# Nanobody Variants Against a Clostridial Anti-Sigma Factor Antagonist

The target was an anti-sigma factor antagonist from Clostridia, possibly a single domain of the full protein. Proteins of this class help control sigma factors, which direct RNA polymerase to its promoters.

Target sequence: MPVTIETNGSTMTARLSGELDHHHTQKLREEIDRSVQKERPARLALDFSGVEFMDSSGIGLVLGRYRMMQELNGKLVLRAMPPHIRRVMRVAGIGSLEIEEESCV

The site was formed mostly by helices. One part combined a small greasy surface (Gly60, Leu63, Gly64) with Tyr66, Met68 and three positive residues, Arg29, Arg65 and Arg67. The other ran through Ala92, Gly93, Ser96 and Leu97.

The binder was a nanobody, numbered sequentially along the chain shown. Its three binding loops, CDR1, CDR2 and CDR3, all reached the target. Structures and outcomes alike were computed, not measured: each change in binding is a structure prediction model's judgement of the interface.

Starting design: EVQLVESGGGLVQAGGSLRLSCAASGSTSDFFLMRWYRQAPGKQRELVASITDRGNTFYVDSVKGRFTISRDNAENTLYLQMNSLKPEDTAVYYCWDFAYSSSDEIYWGQGTQVTVSS

Here is the predicted structure of the unmutated complex.
Amino acid sequence: MPVTIETNGSTMTARLSGELDHHHTQKLREEIDRSVQKERPARLALDFSGVEFMDSSGIGLVLGRYRMMQELNGKLVLRAMPPHIRRVMRVAGIGSLEIEEESCV
Amino acid sequence: EVQLVESGGGLVQAGGSLRLSCAASGSTSDFFLMRWYRQAPGKQRELVASITDRGNTFYVDSVKGRFTISRDNAENTLYLQMNSLKPEDTAVYYCWDFAYSSSDEIYWGQGTQVTVSS
């Protein structure tokens, strides 16, 4: 599953699409992490506008990127979550981490 | 392979206390986030409390002020001190760990039964 990564100023945006499941998340994680390590952005935004489905593997992707940005003293932002994805995040307890959200749809 | 083993459950009268423990075996991973969940009969499993490796905690409203989550990072052990227990706290309590360092893995324990009698 392809991911589109763009940097604008100090913010890197990773645009996710399709299904975020155990079959697809490994490659996404590797590409995002490689770009973050290279550019060390102040903010990493995960854009969910193109995401159709997400399970526990997708939750792991979010948690891992949150931890990674903490190590870099940066921030993770969750952007443009469709209502279904927002519900999956809420059920998975992502709100307990108070991760910044942007409602850009 | 990581295995999570809960202990400390049992039968207690309302108003009583229990301390749950969860030991992680076989792990050299960085457990970023550790949580307790519970599942009462006929209900969905729900989050109870969480703690990060930096010590930041979260509690659901129904347990705030009564439950305290803590962890021993050197031993990769998670605790839940449960005070002022109520019959509605009766559930199977599950340990949950997220390991960041290798593959973003989530681990669940087998559960320990807590029963609070009125």
């Amino acid at each position: 599953m392809p991911v589109t990564i763009e940097t604008n100023g100090s913010t890197m945006t990773a645009r996710l699409s399709g299904e975020l499941d155990h079959h697809h998340t490994q490659k996404l994680r590797e590409e995002i992490d490689r770009s973050v390590q290279k550019e060390r952005p102040a903010r990493l935004a995960l854009d969910f506008s193109g995401v159709e489905f997400m399970d526990s593997s997708g939750i792991g992707l979010v948690l891992g990127r949150y931890r990674m940005m903490q190590e870099l003293n940066g921030k993770l932002v969750l952007r443009a979550m469709p209502p279904h994805i927002r519900r999956v995040m809420r059920v998975a307890g992502i709100g307990s981490l108070e991760i910044e959200e942007e409602s850009c749809v | 392979e990581v295995q999570l083993v809960e202990s400390g459950g049992g039968l207690v009268q309302a108003g009583g206390s229990l301390r749950l423990s969860c030991a992680a075996s076989g792990s050299t991973s960085d457990f970023f986030l550790m949580r307790w969940y519970r599942q009462a009969p006929g209900k969905q499993r729900e989050l109870v409390a969480s703690i990060t490796d930096r010590g930041n905690t979260f509690y659901v409203d129904s347990v705030k002020g009564r439950f305290t989550i803590s962890r021993d990072n050197a031993e990769n052990t998670l605790y839940l001190q449960m005070n002022s227990l109520k019959p509605e706290d009766t559930a199977v309590y599950y340990c949950w760990d997220f390991a960041y360092s290798s593959s973003d893995e989530i681990y669940w324990g087998q559960g320990t039964q807590v029963t609070v009698s009125s």

Each variant below was built on the working design, meaning the best one so far, and compared with it.

## 1. Phe98Val

The first mutation fell in CDR3, where the binder's Phe98 lay against Gly60, Leu63 and Gly64 of the target. Valine is also hydrophobic, but smaller and not aromatic.

The variant came out far behind in the prediction, and the starting design remained the working design. The model found no dependable placement for Val98 on the target. Valine probably offered too little surface to replace the phenylalanine ring.

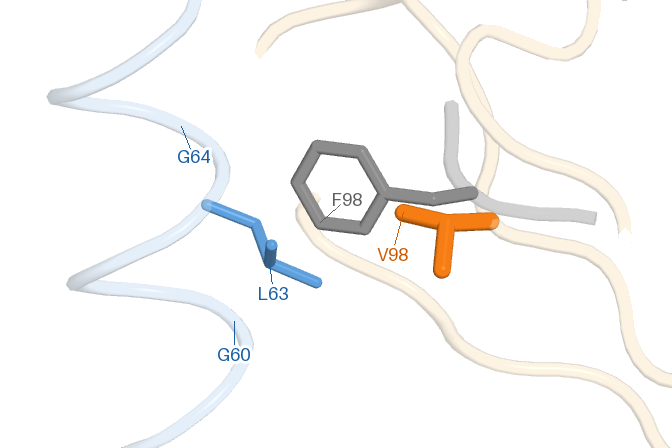
Close-up of Phe98Val with the old side chain in gray, the new one in orange and target residues Gly60, Leu63 and Gly64 in blue. Here and below, any dashes link polar atoms that lie close in one sampled model; the text goes by what most predictions agree on, which may be fewer bonds.

## 2. Asn56Lys and Ala99Val

Two mutations were made together, Asn56Lys in CDR2 and Ala99Val in CDR3. Neither Asn56 nor Ala99 had held a steady contact with the target.

This variant was more likely to bind, by the model, and became the working design. Lys56 formed a salt bridge with the target's Glu98, and its side chain hydrogen-bonded to the backbone of Leu97. Val99 still had no steady contact. The pairing of opposite charges is a plausible reason for the gain, but the two mutations were never separated.

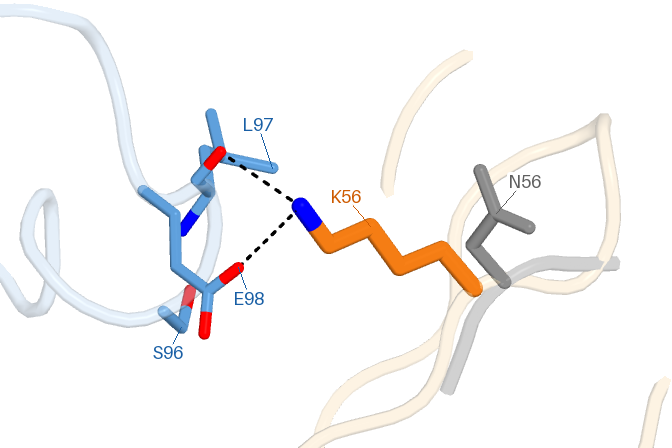
Close-up of Asn56Lys with target residues Ser96, Leu97 and Glu98.

## 3. Phe31Ile

Phe31, in CDR1, made no steady contact with the target. The mutation replaced its aromatic ring with a smaller, branched aliphatic side chain.

The variant outperformed the working design in silico and took its place. Ile31 made no steady contact either. The one listed change was at the neighboring Asp30, which no longer sat close to the target's Glu71, a residue of the same charge. Relief of that repulsion may have helped, though the contacts give only this indirect hint.

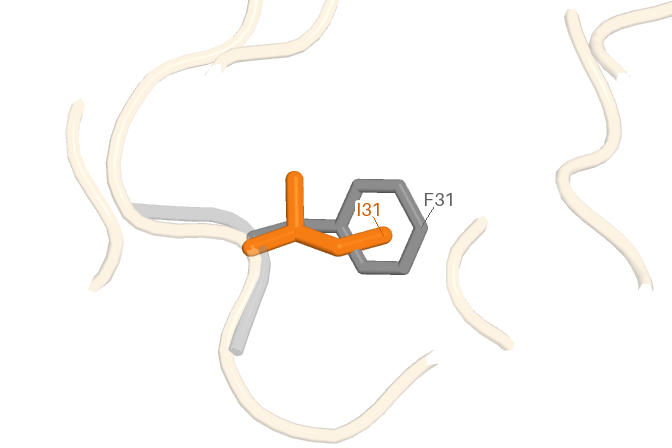
Close-up of Phe31Ile, with no target residue near enough to be drawn.

## 4. Arg35Thr

Arg35, in CDR1, packed against the target's Gly93, and its side chain hydrogen-bonded to the backbone of Ala92 and Gly93. Threonine is much shorter and carries no charge.

By the model, the variant was far less likely to bind, so the working design stayed as it was. Thr35 had no steady contact, and Arg54 no longer packed on Gln70. Lys56 gained a hydrogen bond to the backbone of Ser96, evidently not enough to compensate. Threonine was probably too short to take over arginine's contacts.

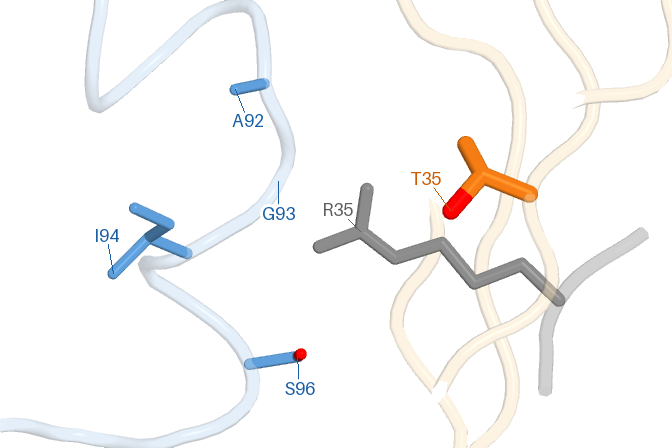
Close-up of Arg35Thr with target residues Ala92, Gly93, Ile94 and Ser96.

## 5. Arg54Gly and Ser102Trp

This variant paired Arg54Gly in CDR2 with Ser102Trp in CDR3. Arg54 packed on the target's Gln70, while Ser102 made only slight contact with Gln26 and Arg29.

The pair underperformed in silico and was not carried forward. Gly54 lost the contact with Gln70, as expected of a residue with no side chain. Trp102 gained a hydrogen bond to Arg29, but through its backbone, so the large indole ring was not responsible for it. Asp30 again lay close to Glu71. How much each mutation contributed cannot be told.

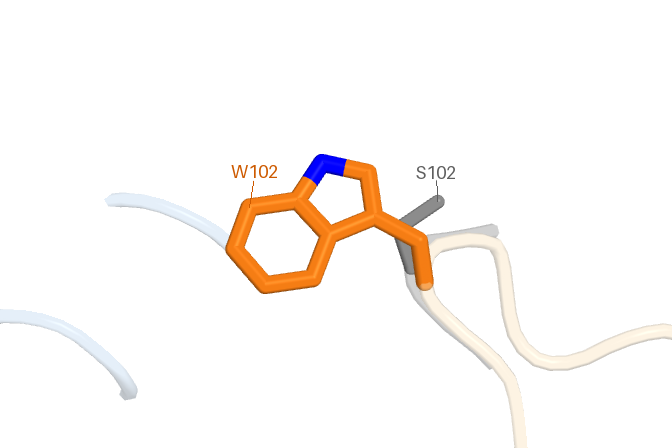
Close-up of Ser102Trp, with no target residue near enough to be drawn.

## 6. Ile106Val

Ile106, near the end of CDR3, only grazed the target's Ser56. Valine is slightly smaller and equally greasy.

The prediction was essentially level with the working design, which was kept. Val106 lost even the slight touch on Ser56. Since that contact was marginal, its loss would be expected to matter little.

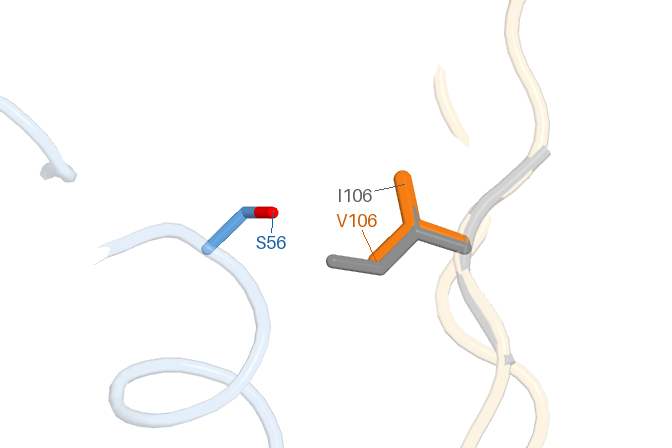
Close-up of Ile106Val with target residue Ser56.

## 7. Ser102Asp

Ser102 was changed again, this time alone and to an acidic residue. In the working design it brushed against Gln26 and Arg29.

The model saw no real difference, and the working design stood. Asp102 hydrogen-bonded to Arg29 through its backbone, and no salt bridge from its side chain appeared. That may be why the added negative charge brought no advantage, even near an arginine.

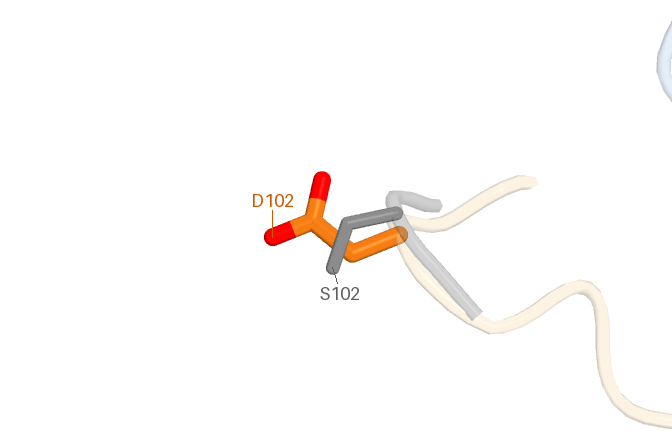
Close-up of Ser102Asp, with no target residue near enough to be drawn.

## 8. Asp53Asn

Asp53, in CDR2, formed a salt bridge with the target's Arg67. Asparagine is nearly the same size but neutral, so this mutation removed the charge.

The variant came out ahead in the prediction and became the working design. Asn53 hydrogen-bonded to Gln70 instead of pairing with Arg67. Asp30 still held a salt bridge with Arg67, so that arginine was not left without a partner. A neutral polar group may simply suit Gln70 better, although the contacts alone would not have made the gain obvious.

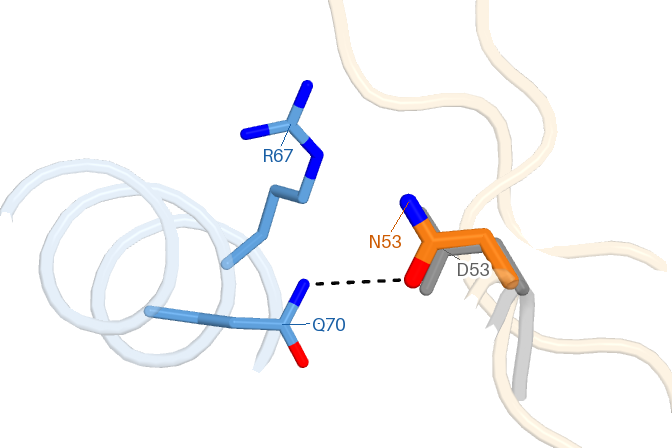
Close-up of Asp53Asn with target residues Arg67 and Gln70.

## 9. Ser50Thr

Ser50, at the start of CDR2, lightly touched the target's Ser96. Threonine keeps the hydroxyl and adds a methyl group.

The variant was less likely to bind, by the model, and was set aside. Thr50 touched Ser96 as lightly as before, but the hydrogen bond between Asn53 and Gln70 disappeared. The extra bulk may have disturbed the loop slightly.

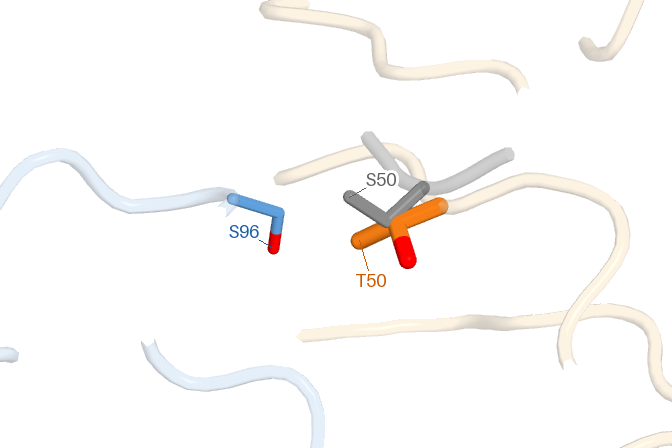
Close-up of Ser50Thr with target residue Ser96.

## 10. Phe98Tyr

Position 98 was tested again, with Phe98 still packed on Gly60, Leu63 and Gly64. Tyrosine keeps the aromatic ring and adds a polar hydroxyl.

The variant fell behind the working design in the prediction and was not adopted. Tyr98 kept its packing on Leu63 and Gly64 and gained a side-chain hydrogen bond to the backbone of Gly64, but it no longer packed on Gly60. Asp104 packed there instead. A polar group in a greasy contact probably cost more than the new bond returned.

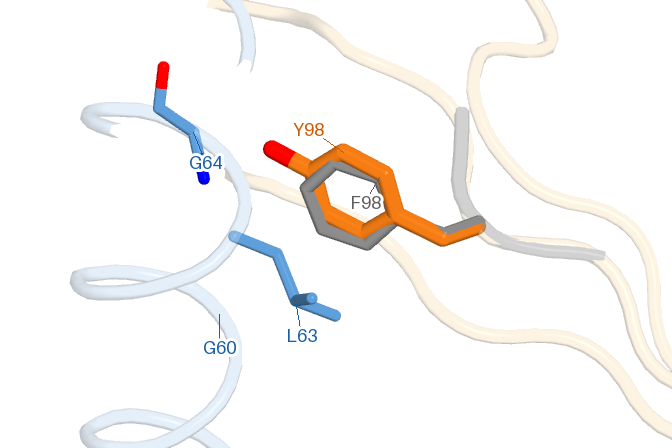
Close-up of Phe98Tyr with target residues Gly60, Leu63 and Gly64.

## 11. Phe98Leu

The same phenylalanine, with the same three target contacts, was next replaced by leucine, which is hydrophobic but not aromatic.

The variant underperformed by a wide margin in silico, leaving the working design in place. As with valine, the model gave no trustworthy placement for the new side chain. Greasiness alone seems not to have been enough here; the flat, broad ring was probably needed as well.

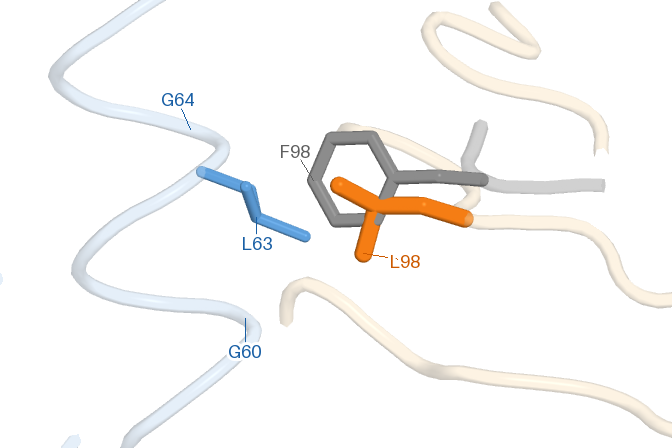
Close-up of Phe98Leu with target residues Gly60, Leu63 and Gly64.

## 12. Arg54Phe

In the working design, Arg54 packed on Gln70 and its side chain hydrogen-bonded to that residue's backbone. Phenylalanine brings a ring but no charge or hydrogen-bonding group.

The model rated the variant less likely to bind, and it was dropped. Phe54 made only passing contact with Gln70, and Asn53 lost its hydrogen bond to the same residue. A greasy ring was probably a poor match for this polar spot.

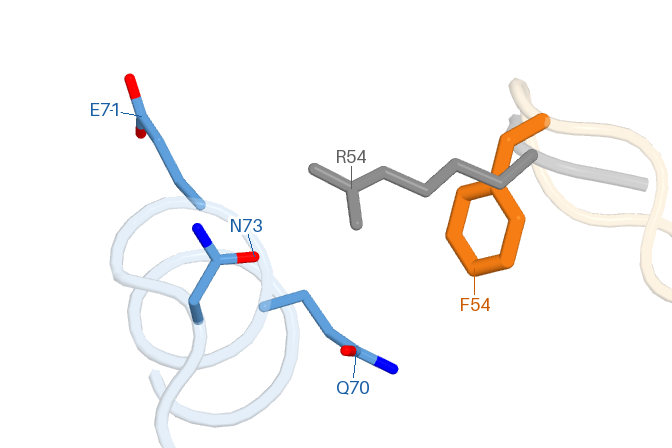
Close-up of Arg54Phe with target residues Gln70, Glu71 and Asn73.

## 13. Arg35Lys and Phe58Ile

Arg35Lys in CDR1 was combined with Phe58Ile in CDR2. Arg35 held the backbone of Ala92 and Gly93 and packed on Gly93; Phe58 packed on Ser96.

The pair came out far behind in the prediction, and the working design was retained. Lys35 kept the hydrogen bond to Ala92 but lost both contacts with Gly93, while Ile58 still packed on Ser96. Asn53 lost its bond to Gln70. New contacts from Ser103 to Arg29 and from Asp104 to Gly60 did not make up the difference. Lysine's positive charge evidently did not make it equivalent to arginine, but the two mutations' shares remain unknown.

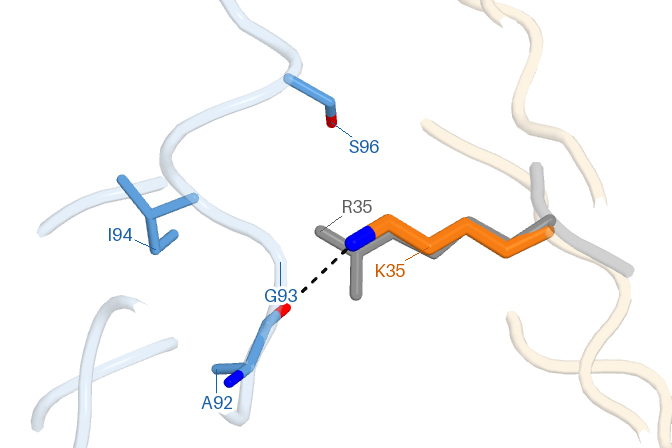
Close-up of Arg35Lys with target residues Ala92, Gly93, Ile94 and Ser96.

## 14. Phe32Asn and Asn53Tyr

Here Phe32Asn in CDR1 accompanied Asn53Tyr in CDR2. Phe32 packed on the target's Tyr66 and Arg67, and Asn53 hydrogen-bonded to Gln70.

This variant was far less likely to bind, by the model, and went no further. Asn32 touched only Arg67, and Tyr53 had no steady contact. The salt bridge from Asp30 to Arg67 and the packing of Arg54 on Gln70 were also lost, despite new contacts from Arg35, Asp104 and Ile106. Losing an aromatic surface beside Tyr66 may have contributed, but the mutations cannot be judged separately.

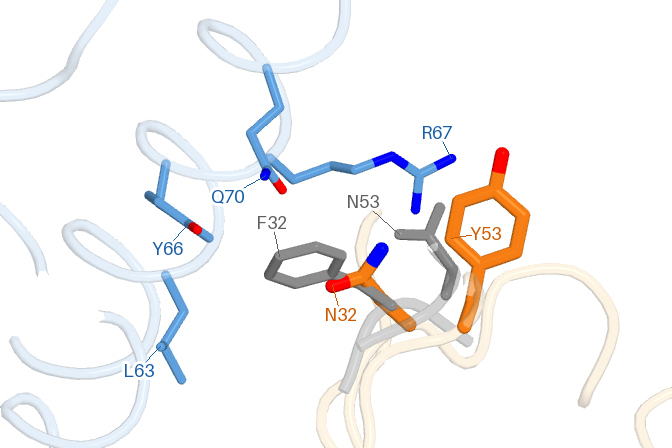
Close-up of Phe32Asn and Asn53Tyr with target residues Leu63, Tyr66, Arg67 and Gln70.

## 15. Tyr100Arg

Tyr100, in CDR3, packed on Gly64, Arg67 and Met68. Arginine is long enough to reach the same area, but it brings a positive charge.

The variant trailed the working design badly in silico and was rejected. Arg100 formed a salt bridge with Glu71 and packed on Arg67, but its contacts with Gly64 and Met68 were gone. Asp30 again approached Glu71, and Asn53 lost its bond to Gln70. Placing one positive charge against another, Arg67, probably outweighed the new salt bridge.

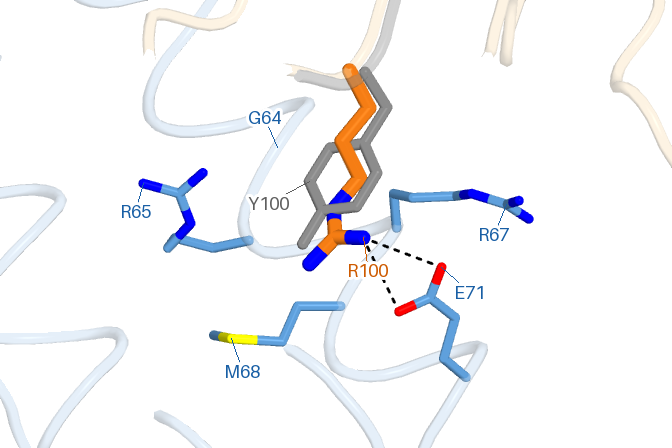
Close-up of Tyr100Arg with target residues Gly64, Arg65, Arg67, Met68 and Glu71.

## 16. Phe58Leu

Phe58 was now changed on its own. It packed on Ser96, and leucine kept the greasy character without the ring.

The variant came out behind in the prediction, so phenylalanine stayed. Leu58 still packed on Ser96, but the hydrogen bond from Asn53 to Gln70 was lost. The aromatic ring may have supported CDR2 in a way that leucine did not.

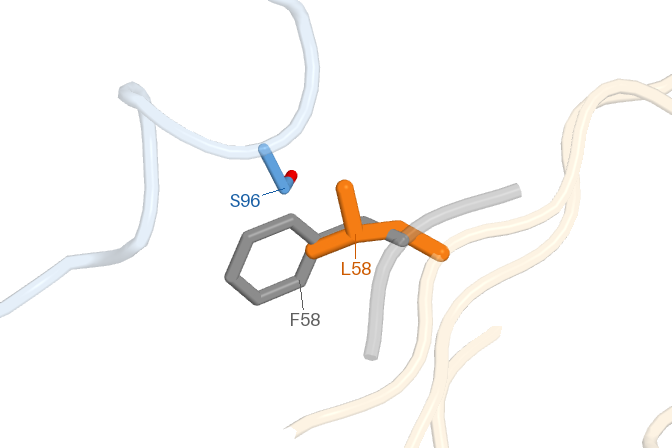
Close-up of Phe58Leu with target residue Ser96.

## 17. Phe32Leu and Asp104Gln

Phe32Leu in CDR1 was made together with Asp104Gln in CDR3. Phe32 packed on Tyr66 and Arg67; Asp104 packed on Arg29 and formed salt bridges with Arg29 and Arg65.

The model put this variant far behind the working design, which was left unchanged. Neither new residue could be placed reliably on the target. Glutamine has no negative charge to offer two arginines, a likely part of the loss, but the effect of leucine at position 32 was not isolated.

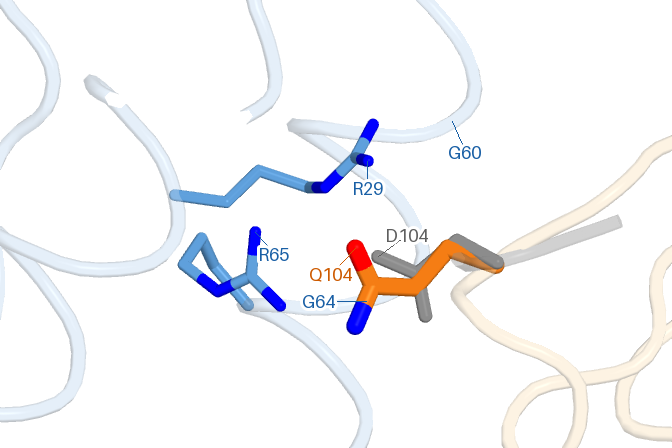
Close-up of Asp104Gln with target residues Arg29, Gly60, Gly64 and Arg65.

## 18. Ser102Thr

In the working design, Ser102 hydrogen-bonded to Arg29 through its backbone. Threonine keeps the hydroxyl and adds a methyl group.

The outcome was indistinguishable from that of the working design, and serine was kept. Thr102 made the same backbone hydrogen bond. Because that contact does not depend on the side chain, a small change there would be expected to have little effect.

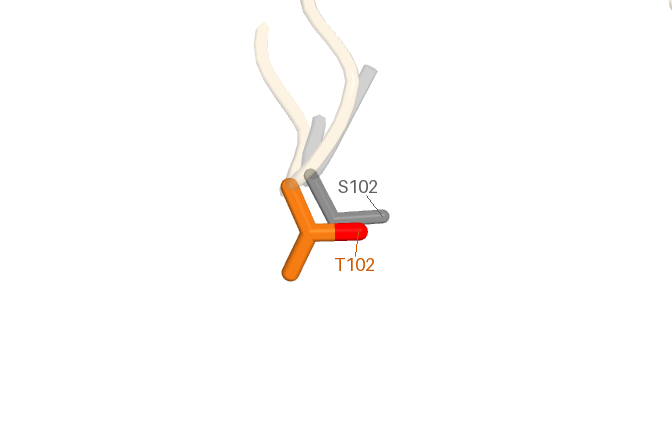
Close-up of Ser102Thr, with no target residue near enough to be drawn.

## The Final Design

The best design overall was the variant from section 8, carrying Phe31Ile, Asp53Asn, Asn56Lys and Ala99Val. It was predicted to be far more likely to bind than the starting design, with a confidently modelled interface.

Final design: EVQLVESGGGLVQAGGSLRLSCAASGSTSDIFLMRWYRQAPGKQRELVASITNRGKTFYVDSVKGRFTISRDNAENTLYLQMNSLKPEDTAVYYCWDFVYSSSDEIYWGQGTQVTVSS

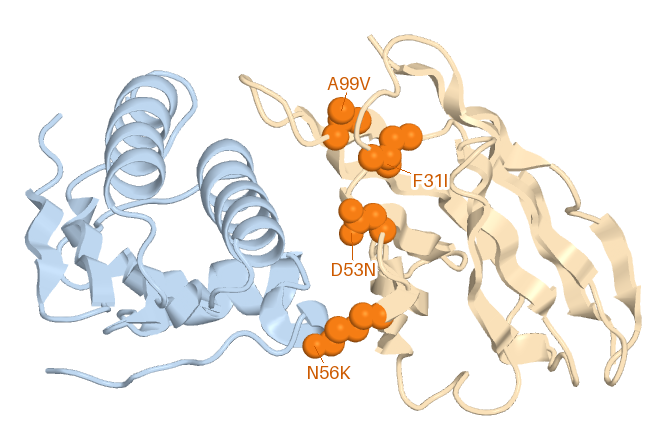
The whole final complex, with the target in pale blue, the binder in pale orange and the side chains that differ from the start as orange spheres.

## What This Target Wants from a Binder

The predictions favored a broad aromatic residue over the Gly60, Leu63 and Gly64 surface. Phenylalanine at position 98 was the clearest case: valine and leucine fell far behind, and tyrosine fell behind by less. Tyr100 was also favored over arginine beside Arg67. Phe32 appeared important, but it was changed only alongside other residues.

The target's positive residues called for acids. Asp104 faced Arg29 and Arg65, and Asp30 paired with Arg67, although Asp104 was tested only in a pair and Asp30 not at all. More acid was not always better: at position 53, neutral asparagine was favored over aspartate.

Along the other edge, Arg35 suited the exposed backbone at Ala92 and Gly93. Threonine there was far worse, and lysine did poorly in a pair. Lys56 was a promising match for Glu98, though it arrived together with Ala99Val. Phe58 was favored over leucine, and Arg54 over phenylalanine next to Gln70.

Positions 102 and 106 tolerated the small changes tried singly, so they offered little to gain. The predictions advise against shrinking the central aromatics, placing positive charge against Arg67, or disturbing CDR2, where even Ser50Thr carried a cost.